Mutating a nanobody against signal peptidase I

The target was bacterial signal peptidase I: MTQPTTPAPGEDSKGFWRNLILWALLALLLRWLVVEPRWIPSGSMLPTLQLQDRILVEKVRPRLARSRHSHLHRGDVVVFAPPEQLVAAGYDASAALIKRVVGLPGDQLDVHDGRLFRNGEPAAEPWLEQPINYEMAPITVPADQLWVMGDNRNASLDSHLWGSLPETNVLGTAVWRYWPLQRFGPLRITDSSDGG

The starting nanobody, numbered sequentially along its chain: QVQLVETGGGLVQAGGSLRLSCAASGSTFSTYVMGWFRQAPGKEREFVATISSNGHTTYYADSVKGRFTISRDNGKNMVYLQMHSLKPEDTAIYYCAASRRFIALEPDEYDYWGQGTQVTVSS

A model of the two together, with the target as the first chain:
Amino acid sequence: MTQPTTPAPGEDSKGFWRNLILWALLALLLRWLVVEPRWIPSGSMLPTLQLQDRILVEKVRPRLARSRHSHLHRGDVVVFAPPEQLVAAGYDASAALIKRVVGLPGDQLDVHDGRLFRNGEPAAEPWLEQPINYEMAPITVPADQLWVMGDNRNASLDSHLWGSLPETNVLGTAVWRYWPLQRFGPLRITDSSDGG
Amino acid sequence: QVQLVETGGGLVQAGGSLRLSCAASGSTFSTYVMGWFRQAPGKEREFVATISSNGHTTYYADSVKGRFTISRDNGKNMVYLQMHSLKPEDTAIYYCAASRRFIALEPDEYDYWGQGTQVTVSS
């Protein structure tokens, strides 16, 4: 009776190291194309994102590559480079920001009666804990731009103060919180009940 | 450098209306957040309303919400405060102010001030 012999680990090392290199290259490709770890330095996304939360950001590759992640949806949480109006006001151009997309190109937005209205209807925003404390006159989101707002709506320096965000400024989408372990998991999906 | 001149103050009966105007000089008016403040005798200057530099976003003190409307015309370098349903407690000197910040709700956040215009509401 013959039993199959497993090769000694050293005798399979060529195949092992080839596979390890291939998986390392795949991991590097995924890191380069897909995800990036980040941490949360501000409270503008409270309560959704807590200070010092550590998140994974799905990268939005340049649209020149026609990535399948090229379309953003209402309710997406985006990480972006500061727009020109913030940089001109002295904001650090290398310090990425994180906000929620509340308007896509062509959306009409206004704020009245403590609520965001999108295309004439109240937007469903279950992440908000308090009424909005300002009014915003109707705007239409320009082509190739976004309207972004913090979930800590009344304590956020966002589009309601500095205007629309070019889509090219978007670096990626926040998809997962990996620290702290008490709140480990996927970030809440966007509220698509508004047709988002 | 911005210079601000308020006009439109006066005496009005309770329940009446008044429109304050603020003329701004300077080539950079459209980059400033503009606000209205008021000061009654013996009291601290208090926030009334502020409007973003592009005119789209407004904030109001709770005491004036629903009665006052701030607006701006960047083409004319003008800021307005339309006041309705005036009450005797609205009696004060009203000041126009400008800030370089994206938002400013407190007097110390404003860089330039007008001389003020008196509003008196009789009962």
């Amino acid at each position: 009776m013959t039993q199959p012999t497993t090769p000694a680990p050293g005798e399979d090392s060529k195949g092992f190291w080839r596979n390890l290199i291939l998986w390392a290259l795949l991991a590097l490709l995924l890191r380069w194309l897909v995800v990036e770890p980040r941490w949360i330095p501000s409270g503008s996304m409270l309560p959704t994102l807590q200070l010092q939360d550590r998140i994974l950001v799905e990268k939005v590759r340049p649209r020149l590559a026609r990535s399948r992640h090229s379309h953003l949806h209402r309710g997406d949480v985006v990480v972006f480079a500061p727009p020109e109006q913030l940089v001109a006001a002295g904001y650090d151009a290398s310090a990425a920001l994180i906000k929620r997309v509340v308007g896509l190109p062509g959306d009409q937005l206004d704020v009245h009666d403590g609520r965001l209205f999108r295309n004439g209807e109240p937007a469903a925003e279950p992440w908000l804990e308090q009424p909005i404390n300002y009014e915003m006159a109707p705007i239409t989101v320009p082509a190739d731009q976004l309207w972004v707002m913090g979930d800590n709506r009344n304590a956020s320096l966002d589009s309601h103060l500095w205007g629309s965000l070019p889509e090219t400024n978007v670096l990626g989408t926040a998809v997962w919180r990996y620290w702290p372990l008490q709140r480990f998991g996927p970030l809440r999906i966007t509220d698509s009940s508004d047709g988002g | 450098q911005v210079q601000l001149v308020e006009t439109g103050g006066g005496l009005v009966q309770a329940g009446g209306s008044l429109r304050l105007s603020c003329a701004a000089s300077g080539s950079t008016f459209s980059t400033y957040v503009m606000g209205w403040f008021r000061q009654a005798p013996g009291k601290e200057r208090e926030f009334v309303a502020t409007i973003s530099s592009n005119g789209h976003t407004t904030y109001y003190a709770d005491s004036v919400k629903g009665r006052f409307t701030i607006s701006r015309d960047n083409g004319k370098n003008m800021v307005y405060l339309q006041m309705h349903s005036l009450k005797p407690e609205d009696t004060a000197i009203y000041y126009c102010a400008a800030s370089r910040r994206f938002i400013a709700l407190e007097p110390d956040e404003y860089d330039y001030w007008g001389q003020g215009t008196q509003v008196t509401v009789s009962s």

All structures and effects on binding here are computed predictions, presumably sensible but not measured.

Round 1 combined T57->E and Y59->F in the nanobody's CDR2 with F102->L and I103->T in CDR3, and was computed to be strongly unfavorable. No reliable complex emerged. Originally, T57 and Y59 had both rested against target Y134 and hydrogen-bonded to target H160, while F102 and I103 met mostly hydrophobic surface. Any of these could have suffered, and the starting design remained the incumbent.

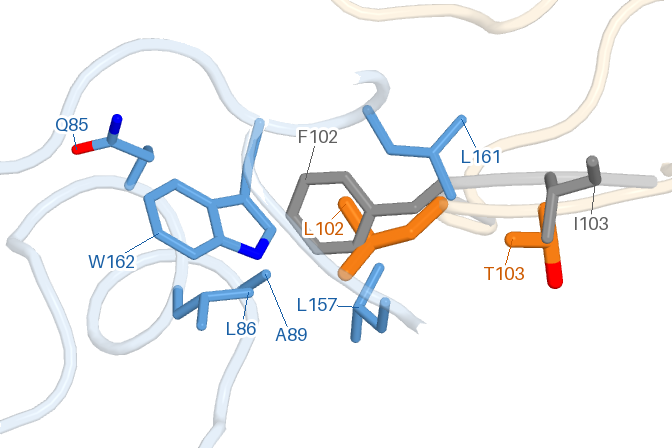
F102->L and I103->T overlaid on the starting pose near target L86, A89, L161 and W162, with old side chains gray, new ones orange and target residues blue. Dashes in these pictures mark polar contacts in a single prediction; the text follows the consensus of the predictions, so the two can differ.

In round 2, H56->F, T58->P, Y59->F and I103->L were computed to be very unfavorable, leaving the binder's placement uncertain. H56 and T58 had paired backbone to backbone with A137 and E135 on a target strand. Proline lacks an amide hydrogen and could have disrupted that pairing, though it was not tested alone.

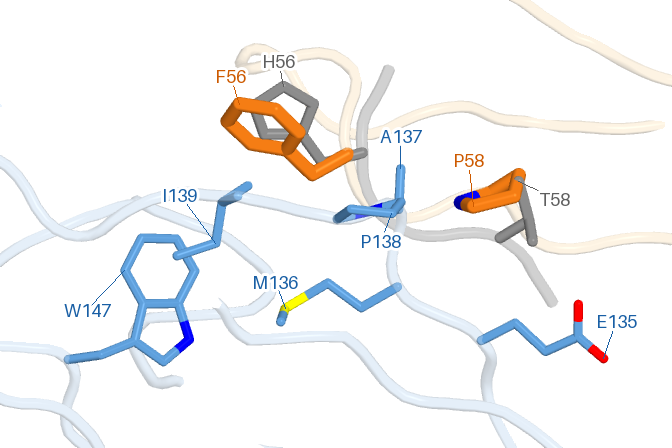
H56->F and T58->P beside target E135, A137 and I139.

Round 3 brought T31->I in CDR1 and E106->R in CDR3, computed to be about neutral. Neither position touched the target consistently before or after, which probably explains why even a charge reversal mattered so little. The incumbent stayed.

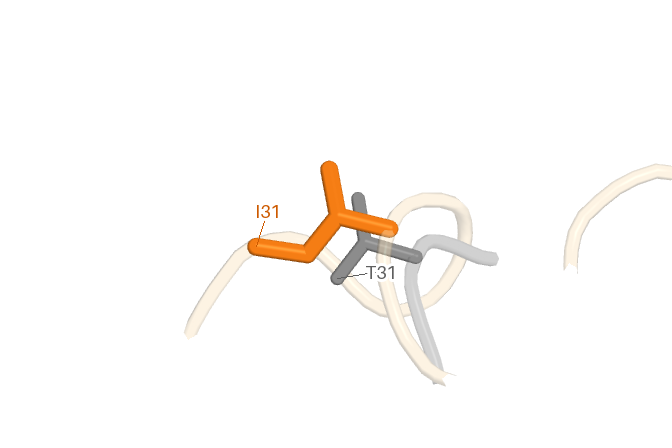
T31->I, with no target residue near enough to draw.

For round 4, the pair F102->Y and I103->V was computed to be unfavorable. Y102 kept the phenylalanine's contacts with target L86, A89, L157 and W162 and added a hydrogen bond to the backbone of target Q85. V103 still met target L161. These contacts did not explain the setback.

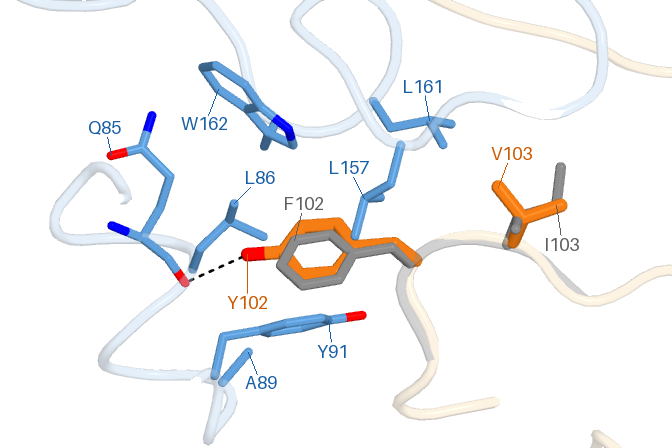
F102->Y and I103->V among target Q85, L86, A89, L161 and W162.

Round 5 paired S52->N in CDR2 with F102->L and was computed to be favorable. Where serine had made no lasting contact, the longer asparagine hydrogen-bonded to the backbone of target H160 and L161. L102 kept target L86 and A89 but lost L157 and W162. The new polar anchoring was the likelier benefit, although the mutations were not separated. Both passed into the new incumbent.

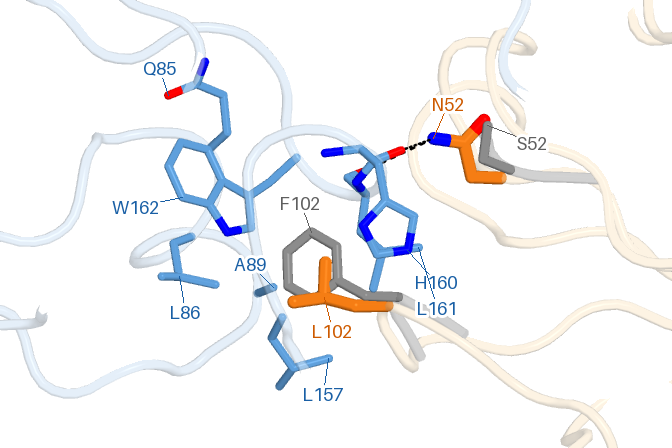
S52->N and F102->L with target L86, A89, H160 and L161.

In round 6, V33->T in CDR1, along with H56->N, T57->Y and I103->F, proved sharply unfavorable in the computation. The complex could not be modelled with confidence. V33 had made no regular contact, but H56 had leaned on target I139, and T57 had sat against target Y134 and H160, where a tyrosine may have been too bulky.

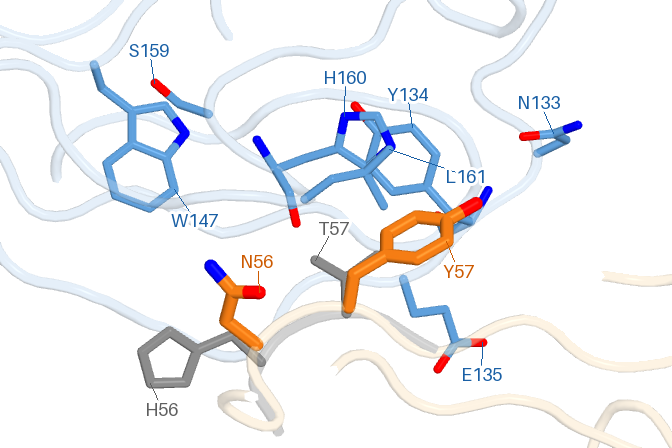
T57->Y and H56->N overlaid on the incumbent's pose near target Y134, E135 and H160.

Round 7 tried N52->M, T58->N, L102->F and I103->M, a set computed to be highly unfavorable. It gave no trustworthy pose. Methionine could not reproduce the asparagine's hydrogen bonds to the target backbone, a plausible cost, whereas phenylalanine at 102 had been tolerated in the starting design.

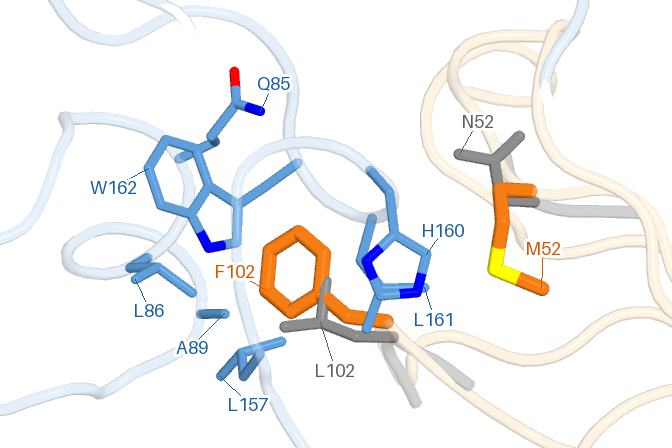
L102->F and N52->M near target L86, H160, L161 and W162.

The round 8 mutations, N54->I and T57->S in CDR2, were computed to be strongly unfavorable. S57 retained both contact with target H160 and the hydrogen bond to its backbone, but no longer reached target Y134. N54 had grazed target L161 and G163, and I54 brushed only G163. This suggested that threonine's methyl group supplied useful packing, though the isoleucine could also have contributed.

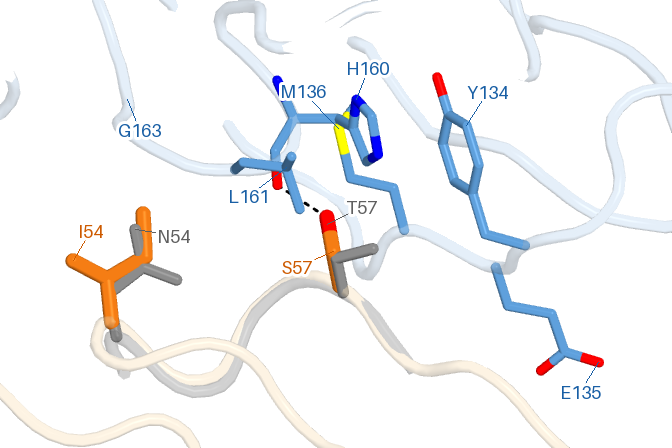
T57->S and N54->I beside target Y134, H160, L161 and G163.

With Y59->H and L102->R, round 9 was computed to be very unfavorable, and no dependable arrangement was found. Y59 had lain along target N133 and Y134, and L102 against target L86 and A89. A smaller ring at the first site or a charge at the nonpolar second could each have been costly.

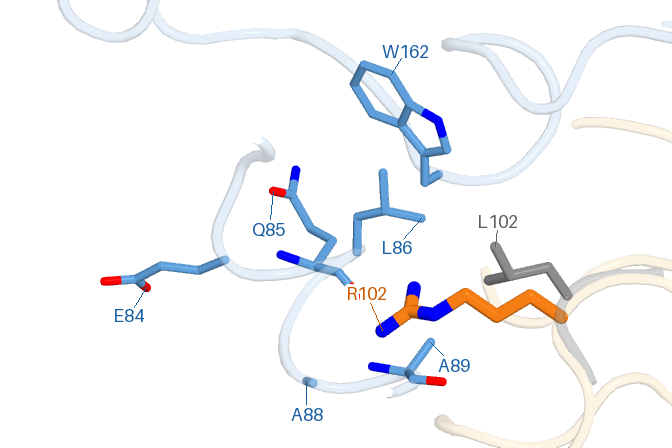
L102->R overlaid on the incumbent's pose near target L86, A89 and W162.

Round 10 introduced L102->E and I103->F, computed to be deeply unfavorable. The binding geometry was unresolved. Phenylalanine was at least chemically suited to target L161, the partner of I103, whereas burying a carboxylate by target L86 and A89 would be expected to carry a desolvation penalty.

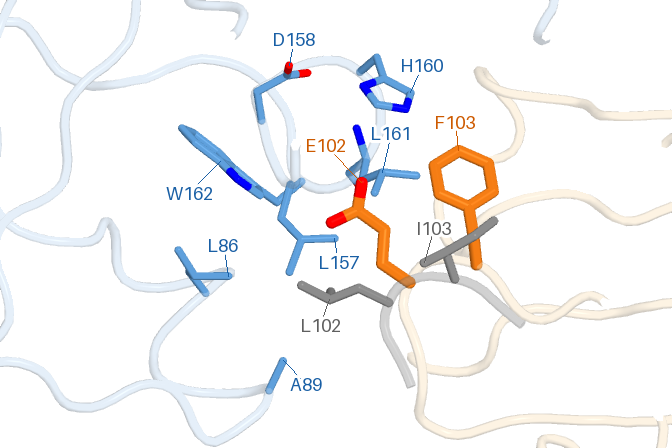
L102->E and I103->F overlaid on the incumbent's pose near target L86, A89 and L161.

In round 11, the computation found N54->K, T58->I, Y59->V and L102->N strongly unfavorable, with no credible docking. Valine removed the ring that had met target N133 and Y134, and asparagine put a polar group where leucine had found hydrophobic partners. The blame could not be divided among the mutations.

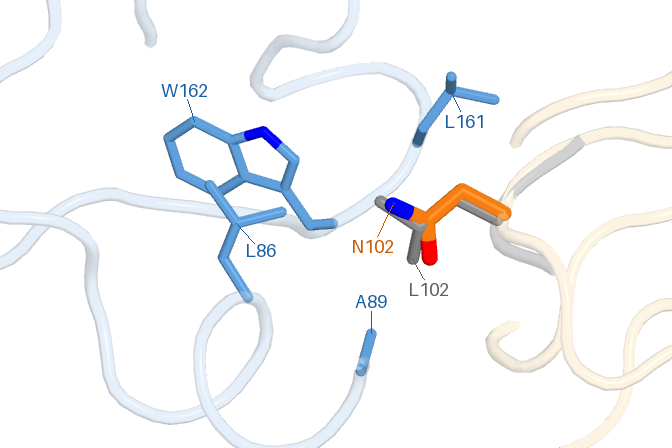
L102->N overlaid on the incumbent's pose near target L86, A89, L161 and W162.

Round 12 took T57->Y and T58->N together and was computed to be very unfavorable. Again the pose was uncertain. Besides possible crowding at target Y134 and H160, replacing both threonines removed beta-branched residues that favor an extended backbone, perhaps weakening the pairing with target E135.

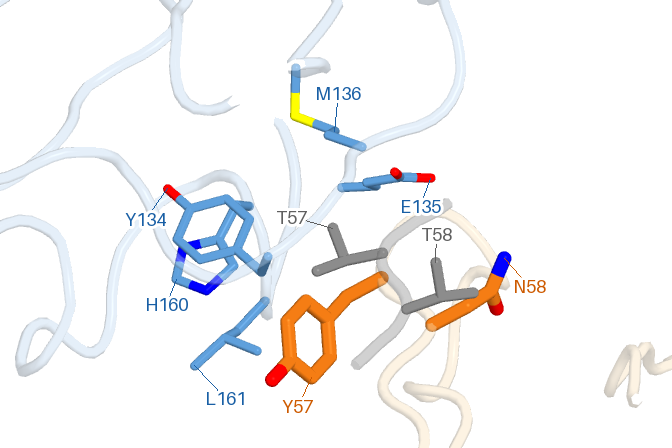
T57->Y and T58->N beside target Y134, E135 and H160.

Y59->M and L102->M, in round 13, were computed to be unfavorable. M59 held on to target N133 but lost target Y134 and the hydrogen bond to target H160. M102 kept target L86 and exchanged A89 for Y91 and W162. Since position 102 stayed well engaged, the missing tyrosine seemed the more likely cause.

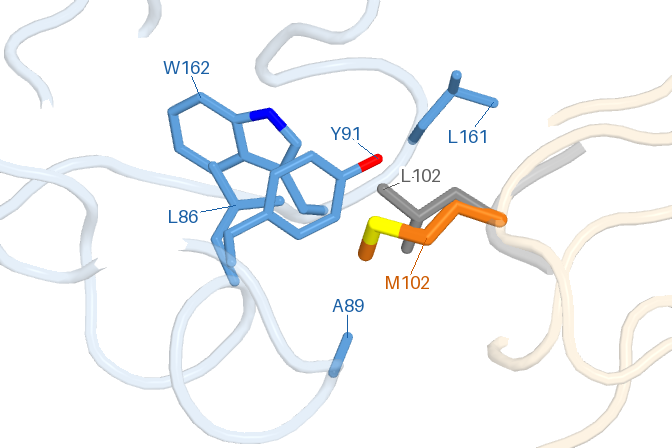
L102->M among target L86, A89, Y91 and W162.

Round 14 combined N52->G, Y59->F, L102->F and I103->V, and the computed effect was heavily unfavorable. No convincing complex formed. The CDR3 residues stayed hydrophobic, but CDR2 lost the amide and hydroxyl that had hydrogen-bonded around target H160, which may have loosened that anchor.

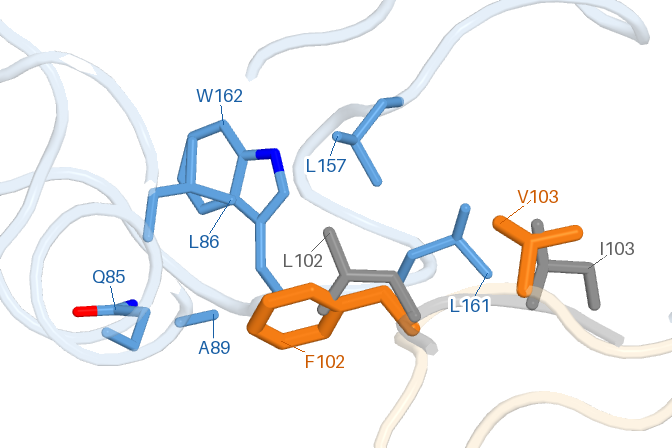
L102->F and I103->V near target L86, L157, L161 and W162.

For round 15, N52->P, T58->R, Y59->G and I103->V were computed to be severely unfavorable, and the binder's position was indeterminate. The side chains that had reached target H160, L161, N133 and Y134 from positions 52 and 59 were gone, and proline and glycine could also have altered the shape of CDR2.

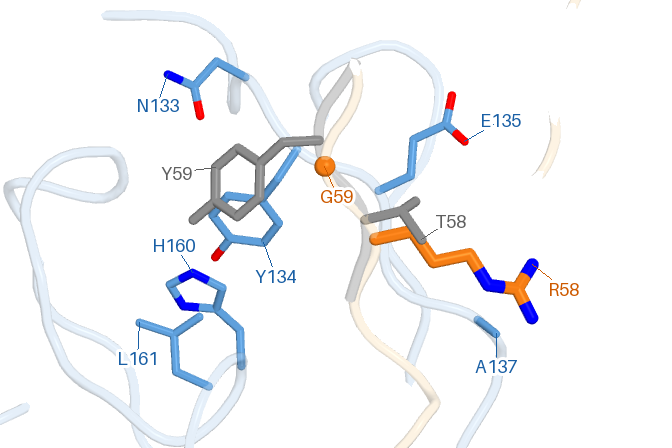
Y59->G and T58->R beside target N133, Y134, E135 and H160.

Round 16 made V33->T, I103->F, L105->R and E109->D, which together were computed to be favorable. F103 met target L161 as isoleucine had, perhaps offering it a broader surface. R105 lightly brushed target N133, Y134 and N154, where leucine had made no stable contact. Positions 33 and 109 remained without regular partners. Elsewhere, binder L102 gained target Y91, while binder Y59 lost its hydrogen bond to target H160, so that bond appeared dispensable. No single mutation could be credited, and all four entered the new incumbent.

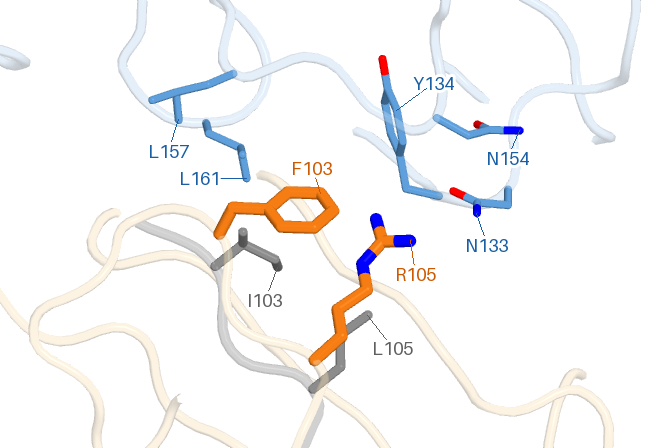
I103->F and L105->R with target N133, Y134, N154 and L161.

In round 17, N52->S, L102->R, F103->Y and R105->Y were computed to be strongly unfavorable, yielding no reliable pose. Serine probably gave up the asparagine's hydrogen bonds, and arginine placed a charge where L102 had nestled among target A89, Y91, L157 and W162. The incumbent stood.

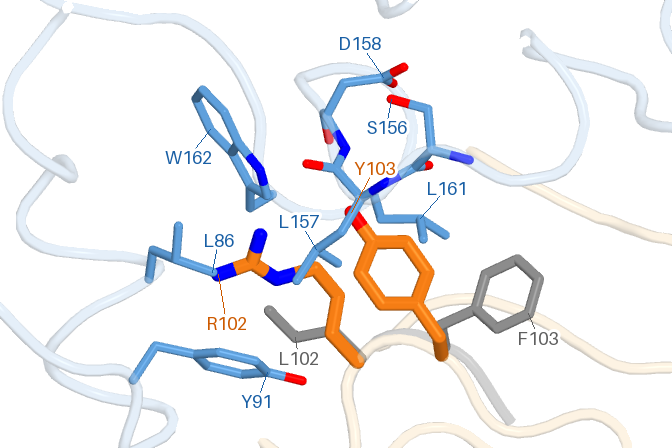
L102->R and F103->Y overlaid on the incumbent's pose near target Y91, L157, L161 and W162.

The best design came from round 16 and carried V33->T, S52->N, F102->L, I103->F, L105->R and E109->D. It was computed to be far more favorable than the start, with moderate confidence in its interface.

Its sequence was: QVQLVETGGGLVQAGGSLRLSCAASGSTFSTYTMGWFRQAPGKEREFVATINSNGHTTYYADSVKGRFTISRDNGKNMVYLQMHSLKPEDTAIYYCAASRRLFAREPDDYDYWGQGTQVTVSS

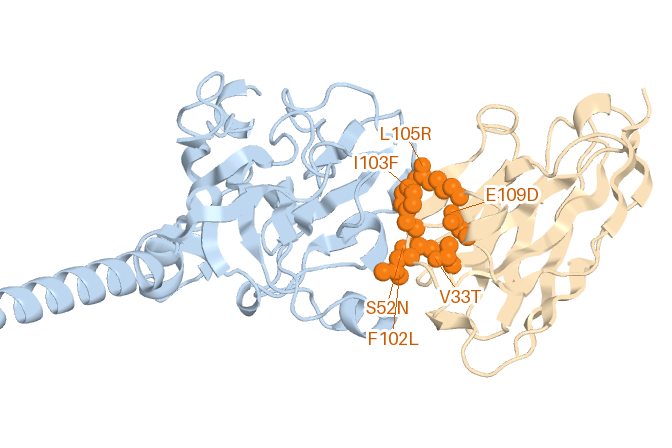
The final complex, with the target pale blue, the binder pale orange and side chains that differ from the start as orange spheres.

The predictions favored a binder anchored through CDR2. They preferred asparagine at 52, hydrogen-bonding to the backbone of target H160 and L161, and an intact H56, T57, T58 stretch, pairing with target E135 and A137 and touching target I139. Threonine at 57 fitted against target Y134 and H160, and tyrosine at 59 lay along target N133 and Y134. In CDR3 they favored hydrophobic side chains: leucine at 102 for target A89, Y91, L157 and W162, and phenylalanine or isoleucine at 103 for target L161.

Every variant that altered binder positions 56 to 59, replaced N52, or put a charged or polar residue at 102 was computed to be unfavorable. These are the changes the predictions advised against, with the caution that each was tested only alongside other mutations.